# Reshaping a nanobody against a copper-binding protein

A methionine, the middle one of three close together in sequence, sits on a strand at the heart of this site. It belongs to the target, a copper-binding protein from Gemmataceae, whose sequence here may be a single domain. The binder is a nanobody (VHH).

Target sequence: MPKWIRWNQQAQWPGTLALILLLTAGNGCSPSSAPTSAAKLYEFRGKVLDVSIEKRTATIQHEDIPGLMPAMTMTFQAGEAVDLEGFQVGDVVHGQLAVRGRDYVIVHLQRLDGDTRKP

Starting nanobody: QVQLVESGGGLVQAGGSLRLSCAASGRTTDDMDIGWFRQAPGKEREIVGAIFAPGGGTYYADSVRGRVTISRDYAQNTVYLQMNSLKPEDTAVYYCAAGEDIDPLRLRASDKYAYWGQGTQVTVSS

Predicted complex (target, then binder):
Amino acid sequence: MPKWIRWNQQAQWPGTLALILLLTAGNGCSPSSAPTSAAKLYEFRGKVLDVSIEKRTATIQHEDIPGLMPAMTMTFQAGEAVDLEGFQVGDVVHGQLAVRGRDYVIVHLQRLDGDTRKP
Amino acid sequence: QVQLVESGGGLVQAGGSLRLSCAASGRTTDDMDIGWFRQAPGKEREIVGAIFAPGGGTYYADSVRGRVTISRDYAQNTVYLQMNSLKPEDTAVYYCAAGEDIDPLRLRASDKYAYWGQGTQVTVSS
């Protein structure tokens, strides 16, 4: 189950995650009022069903996310680094969630197009 | 306290459609997770699907995926289960249930839901 954590430990921590943690922790949100919770990173794949630029959310019909949730549809908050305007309904995507308790934030989102990963 | 009342059950032919309602009273359930469960005779109660708060995330069991839709009407304090392409194996008593902050990994566990309706019978004839 923690296979995703091992994959992510090598690269994404120093920059983007620190900014996301500060944003989510600093807004007086409801996570037990404990600042000691570290966010965990989970990889996901899915299809975009809705995007709200105003609310900075994306509704994703995602595949099973081992250790976090089964295949389902969820609306996630998008971190400031995610360019939501670049996505539309129907896009097949790969992304990362930063999860602290029940707070779920997309910190990376990328469209897949069959032979993705082209430079 | 939240009271949940299911309605909309009945007899329907295979291939038909039915919409179940779960009306809540006592307090709003806007911040609650709602699960639909069913129990066929001689079988254990199983989840059909769930809608999560906030944001309305949805889950559907594999046995009904593509045939059911859960939606929430905040103004009516009601959650719906729309069922299409019904099969005889969908015959069961259907229950709605409510809980707070249900862990998605535990969404199938009926003991995580604090409030339950009385159930409504759905019978699908061949």
């Amino acid at each position: 189950m923690p296979k995703w954590i091992r994959w992510n430990q090598q690269a994404q921590w120093p920059g983007t995650l620190a900014l996301i943690l500060l944003l989510t922790a600093g807004n007086g949100c409801s996570p037990s009022s404990a600042p000691t919770s570290a966010a965990k990173l989970y990889e996901f794949r899915g299809k975009v069903l809705d995007v709200s630029i105003e609310k900075r959310t994306a509704t994703i019909q995602h595949e099973d996310i081992p250790g976090l949730m089964p295949a389902m549809t969820m609306t996630f908050q998008a971190g400031e680094a995610v360019d939501l305007e670049g996505f539309q309904v129907g896009d097949v995507v790969h992304g990362q969630l930063a999860v602290r308790g029940r707070d779920y934030v997309i910190v990376h989102l990328q469209r897949l197009d069959g032979d993705t990963r082209k430079p | 306290q939240v009271q949940l009342v299911e309605s909309g059950g009945g007899l329907v032919q295979a291939g038909g459609s039915l919409r179940l309602s779960c009306a809540a009273s006592g307090r709003t359930t806007d911040d609650m997770d709602i699960g639909w469960f069913r129990q066929a005779p001689g079988k254990e109660r199983e989840i059909v699907g769930a809608i999560f708060a906030p944001g309305g995330g949805t889950y559907y069991a594999d046995s009904v995926r593509g045939r059911v839709t859960i939606s929430r009407d905040y103004a009516q304090n009601t959650v719906y289960l729309q069922m299409n392409s019904l099969k005889p194996e969908d015959t069961a008593v259907y229950y709605c249930a409510a809980g707070e902050d249900i862990d998605p990994l535990r969404l199938r566990a009926s003991d995580k839901y604090a409030y339950w309706g009385q159930g409504t019978q759905v019978t699908v004839s061949s």

Every structure and binding effect below is computed, so however reasonable it looks, it remains a prediction. Residues are numbered sequentially along each chain, not by an antibody scheme.

The site includes a target strand (M72 to T75), the preceding loop (G67 to A71), and nearby R102 and Y104. The nanobody's CDR2 runs along the strand, while its CDR3 meets the loop and R102. Each round makes swaps in the baseline, the best design so far, and is compared with it.

## Round 1

What does G55S/Y59G do? In CDR2, G55 makes a backbone hydrogen bond to the target's T75, and Y59 rests on the target's P70 and M72.

Prediction: The modelled interaction gets much weaker, and the baseline stays. The variant has no reliable pose. Removing the tyrosine ring plausibly costs packing, but the serine may also contribute.

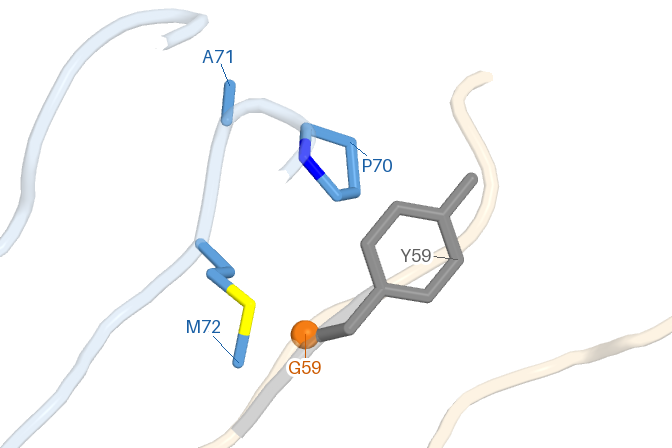
Y59G, laid onto the earlier pose beside target P70, A71 and M72, with the old side chain gray, the new one orange and the target's residues blue. Dashes in these pictures mark polar contacts in a single prediction; the text counts only contacts that most of the models share.

## Round 2

The binder's P54, in CDR2, has no consistent contact with the target. What follows from P54I?

Prediction: The modelled interaction gets much stronger, and P54I enters the baseline. I54 lies against the target's R102 and Y104. The binder's G55 now bonds backbone to backbone with T75, though Y59 loses M72. Isoleucine probably supplies a nonpolar surface suited to the tyrosine ring and the arginine's carbon chain, and replacing proline may let the loop settle.

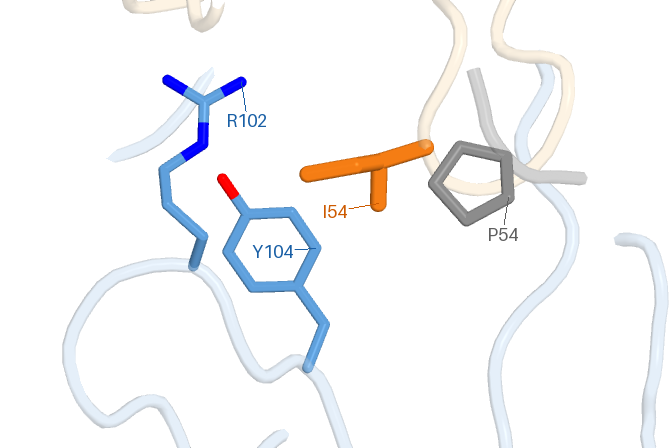
P54I with target R102 and Y104.

## Round 3

How does I54W/G55I/T58I fare? I54 contacts the target's R102 and Y104, while the backbones of G55 and T58 pair with target T75 and T73, respectively.

Prediction: The set is predicted to be strongly deleterious and is dropped. W54 and I58 keep their predecessors' contacts, and Y59 regains M72. I55, however, loses the T75 bond and only grazes target W4, M74 and T75. A branched side chain may disrupt the pairing there, although no swap is isolated.

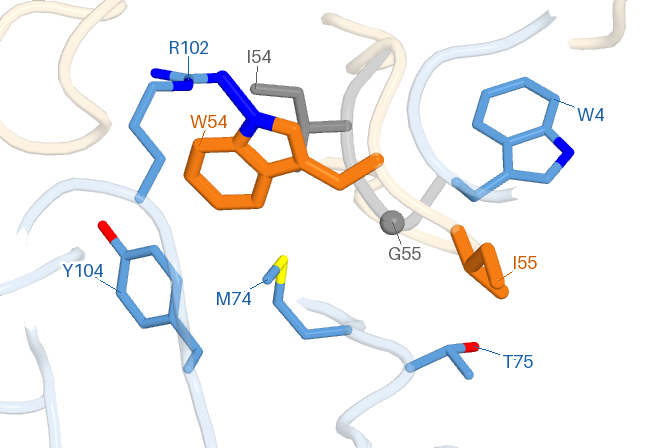
I54W/G55I with target W4, M74, T75, R102 and Y104.

## Round 4

G55 pairs with the target's T75, Y59 rests on its P70, and D101 in CDR3 makes a backbone hydrogen bond to its R102. What happens with G55N/Y59I/D101G?

Prediction: A much weaker modelled interaction leaves the baseline unchanged. No dependable pose emerges. Three contact positions change together, so the loss cannot be assigned to any one.

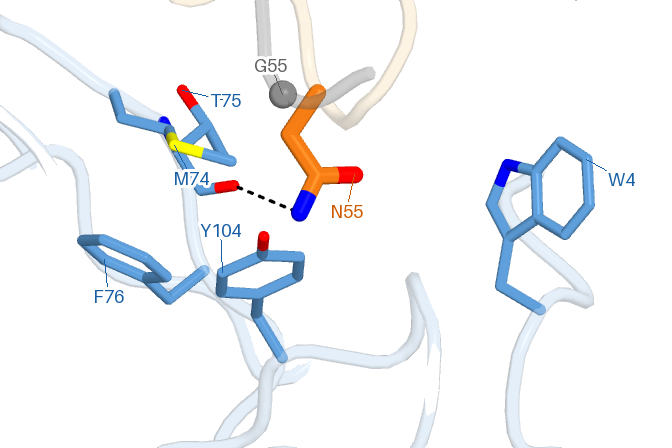
G55N with target W4, M74, T75, F76 and Y104.

## Round 5

What is the effect of G56D/A109L? G56 in CDR2 brushes the target's T73, and A109 in CDR3 makes no lasting target contact.

Prediction: The pair is predicted to be beneficial, and both swaps carry forward. D56 still only brushes T73, L109 gains no contact, and D101 loses its bond to R102. The contacts do not explain the gain.

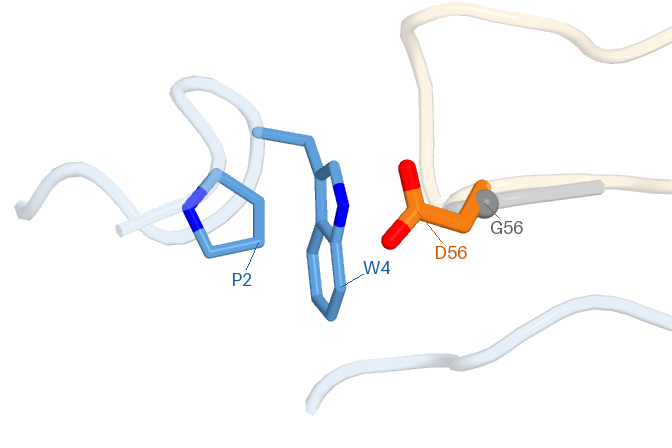
G56D with target P2 and W4.

## Round 6

The binder's Y59 rests on the target's P70. What does the smaller, more polar ring of Y59H do?

Prediction: The swap is predicted to be neutral and is not kept. H59 retains P70 and hydrogen-bonds to the backbone of target A71. The binder's F52 trades target M72 for M74, R102 and Y104, while L107 loses P70. These gains and losses may roughly cancel.

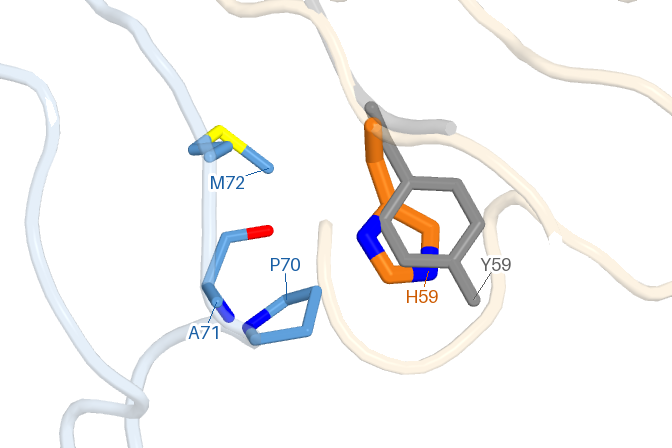
Y59H with target P70, A71 and M72.

## Round 7

What comes of D56F/G57Y? D56 lightly touches the target's T73, and G57 skims its M72, T73 and M74.

Prediction: The modelled interaction gets far weaker, so the baseline holds. The variant cannot be placed with confidence. G57 lies along the target strand, where a ring may not fit, but F56 could share the blame.

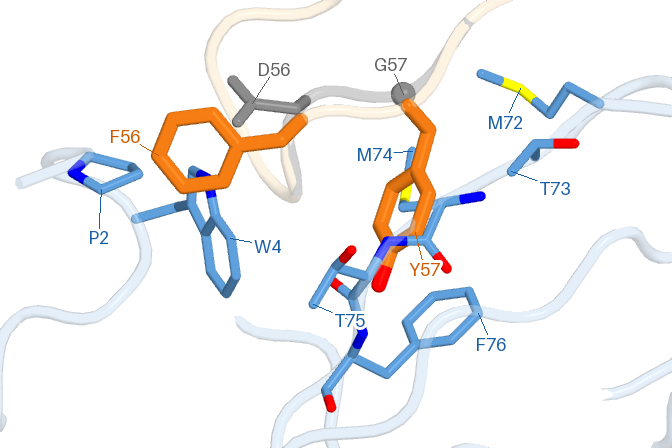
G57Y/D56F, laid onto the earlier pose, with target P2, W4 and M72 to F76.

## Round 8

In CDR2, A53 has no regular target contact, G57 skims target M72 to M74, and Y59 rests on target P70. How does A53V/G57T/Y59F compare?

Prediction: This combination is predicted to be highly deleterious and is discarded. Again there is no trustworthy pose. Replacing G57 is the feature shared with round 7, suggesting that this position needs glycine's small size or flexibility.

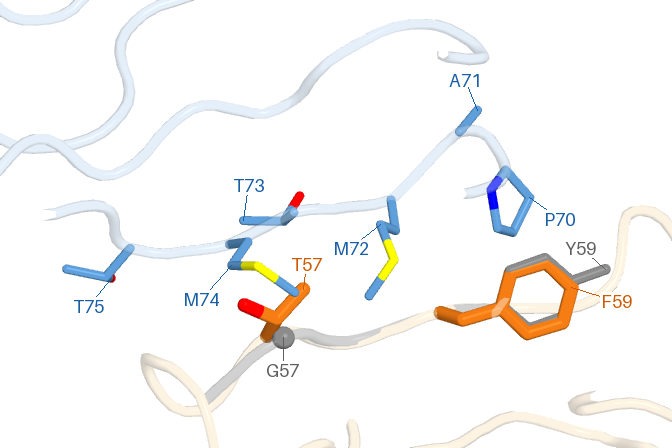
Y59F/G57T, laid onto the earlier pose, with target P70 to T75.

## Round 9

What does T28N/F52H/P104V bring? T28 in CDR1 makes no stable contact, F52 in CDR2 meets the target's M72, and P104 in CDR3 meets its M69.

Prediction: The modelled interaction weakens greatly, and the baseline stands. N28 and H52 lack steady contacts, V104 touches M69 and M72, and L107 loses P70. The binder's A53 and D56 now reach target W4, and its Y74 reaches target P2. Polar histidine may suit the methionine surface poorly, though the other swaps cloud that inference.

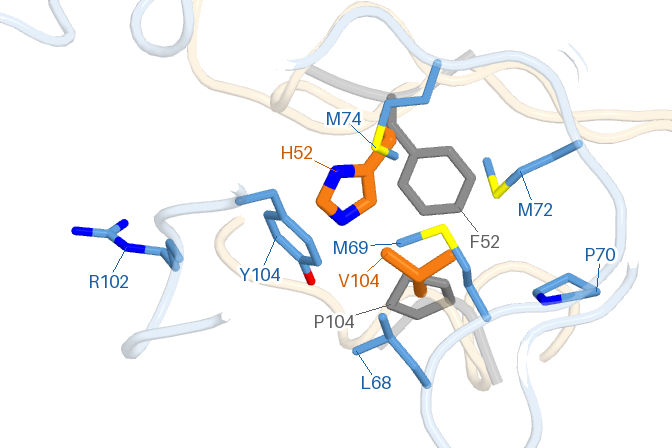
P104V/F52H with target L68, M69, P70, M72, M74, R102 and Y104.

## Round 10

The binder's T28 has no steady partner, and D56 just grazes the target's T73. What does T28S/D56Y do?

Prediction: The modelled interaction stays about the same, as does the baseline. S28 makes no contact, and Y56 still grazes T73. Position 56 apparently has room for a ring, which points further toward G57Y as the trouble in round 7.

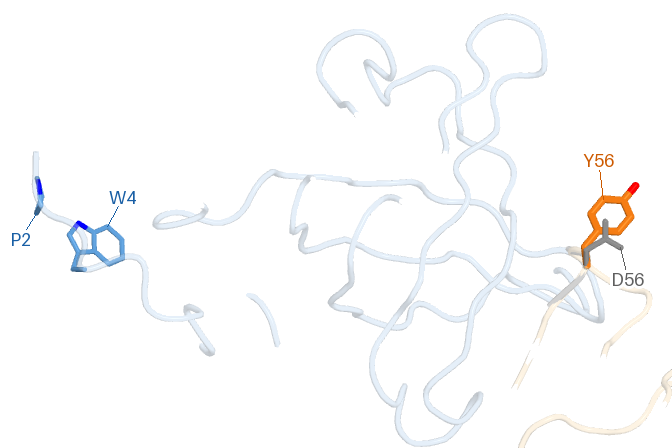
D56Y with target P2 and W4.

## Round 11

What follows from D30S/A53V/T58I? D30 in CDR1 and A53 have no persistent target contacts, while T58 pairs with the backbone of target T73.

Prediction: The trio is predicted to be neutral and is not adopted. S30 and V53 add no contacts, and I58 keeps the T73 bond. That bond uses main-chain atoms, which probably explains why it survives a different side chain.

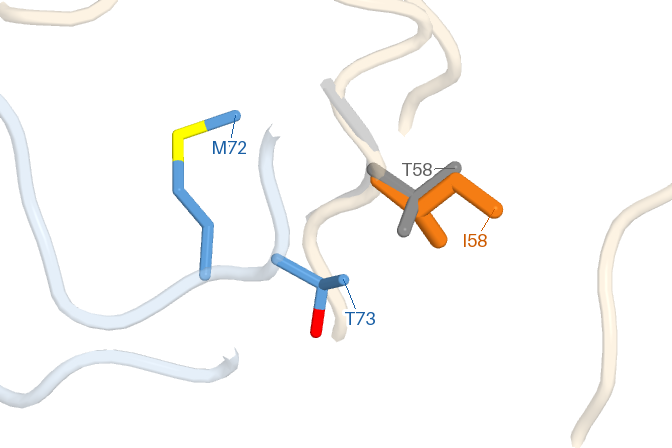
T58I with target M72 and T73.

## Round 12

F52 lies against the target's M72, A53 has no steady partner, and G55 pairs with the target's T75. How does F52L/A53V/G55A fare?

Prediction: The modelled interaction gets stronger, and all three swaps join the baseline. L52 only brushes M72, and V53 remains without contact. A55 keeps the T75 bond and adds packing against target M74.

CDR3 also adjusts. D101 regains its bond to target R102, the binder's P104 reaches M74, and L105 pairs with the backbone of target L68, while P104 and L105 both leave M69. Alanine's methyl may fit where the isoleucine of round 3 did not, and leucine may make room for CDR3, but neither is tested alone.

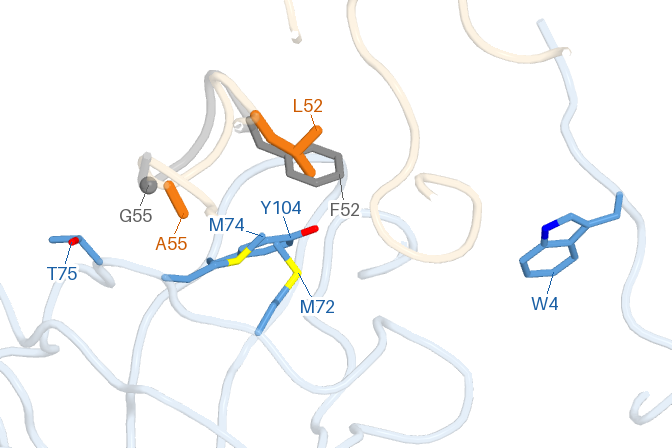
G55A/F52L with target W4, M72, M74, T75 and Y104.

## Round 13

What happens with T29S/D56G/T58I? T29 in CDR1 has no lasting contact, D56 brushes target T73 and T75, and T58 pairs with T73.

Prediction: The swaps are predicted to be deleterious together, and none is kept. S29 makes no contact, G56 brushes only T73, and I58 preserves the backbone bond. Contacts explain little here. Since D56G undoes part of round 5, extra loop flexibility is one possible cause.

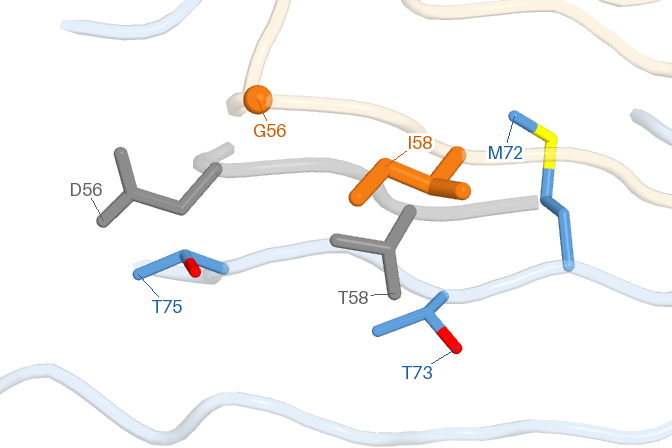
T58I/D56G with target M72, T73 and T75.

## Round 14

I54 sits against the target's R102 and Y104, and G57 skims its M72 to M74. What does I54W/G57Q do?

Prediction: The modelled interaction becomes much weaker, and the baseline remains. No convincing pose is found. W54 allowed a pose in round 3, whereas every G57 replacement has come with the loss of one, making Q57 the likelier cause.

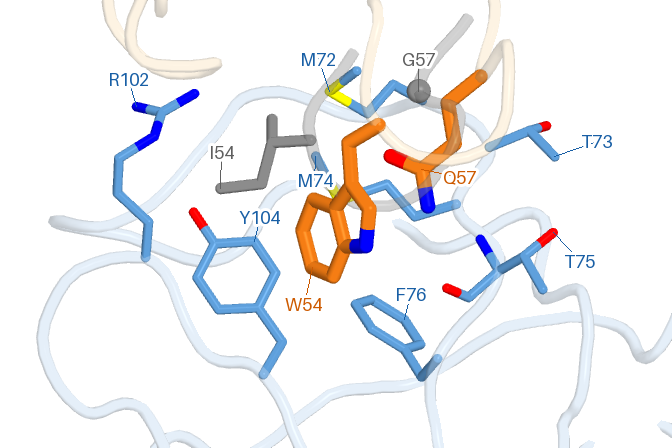
I54W/G57Q, laid onto the earlier pose, with target M72 to F76, R102 and Y104.

## Round 15

The binder's P104 contacts the target's M74. What is the effect of P104F?

Prediction: This swap is predicted to be deleterious and is set aside. F104 reaches target M69, M72, M74 and Y104, and L105 regains M69. However, the D101 bond to R102, the L105 bond to L68 and the contact of the binder's R108 with P70 all vanish. The ring probably displaces CDR3, costing more than its packing adds.

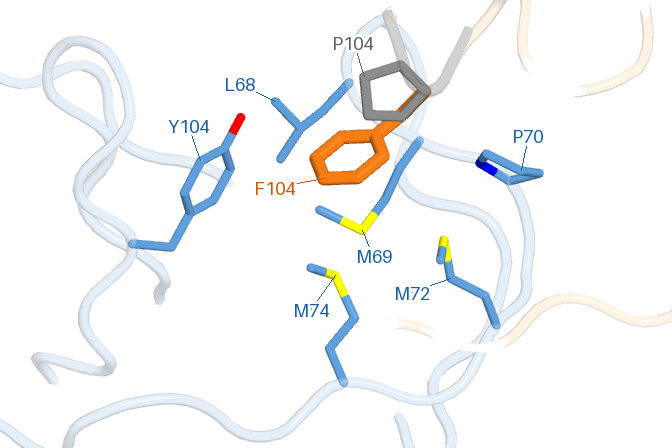
P104F, with the old binder laid onto the new pose, beside target L68, M69, P70, M72, M74 and Y104.

## Round 16

What does T58L change, given that T58 pairs with the backbone of the target's T73?

Prediction: T58L is predicted to be neutral, so threonine stays. L58 makes the same bond, again suggesting that the backbone matters more here than the side chain.

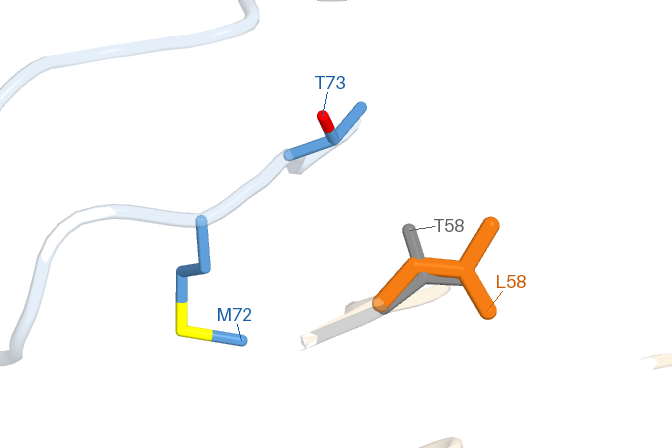
T58L with target M72 and T73.

## What this target wants

The best design is the baseline from round 12, carrying F52L/A53V/P54I/G55A/G56D/A109L. Its modelled interaction is much stronger than that of the start, and its interface is confidently predicted.

Final nanobody: QVQLVESGGGLVQAGGSLRLSCAASGRTTDDMDIGWFRQAPGKEREIVGAILVIADGTYYADSVRGRVTISRDYAQNTVYLQMNSLKPEDTAVYYCAAGEDIDPLRLRLSDKYAYWGQGTQVTVSS

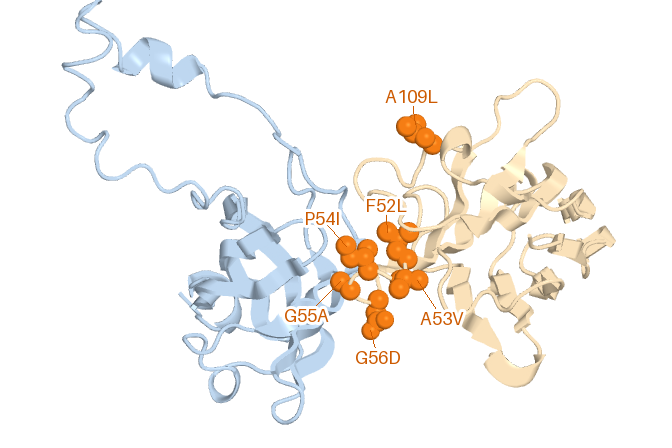
The whole final complex, with the target pale blue, the binder pale orange and side chains that differ from the start as orange spheres.

The predictions favor a CDR2 paired with the target strand, through binder positions 55 and 58 to T75 and T73. Alanine at 55 also meets M74, while 58 accepts threonine, leucine and probably isoleucine. Isoleucine at 54, against target R102 and Y104, gives the clearest single gain. Position 59 covers P70 with a ring, either tyrosine or histidine.

In CDR3, the favored arrangement has D101 hydrogen-bonded and salt-bridged to target R102, and a compact proline at binder position 104 against M74. L105 meets target G67 and pairs with L68, L107 covers P70 and M72, and R108 also rests on P70.

The predictions argue against a bulky ring at binder position 104. They also disfavor replacing G57, exceeding alanine's size at 55, or using tryptophan at 54, although those swaps only appear alongside others. Overall, they favor modest nonpolar side chains that add packing while preserving the backbone hydrogen bonds.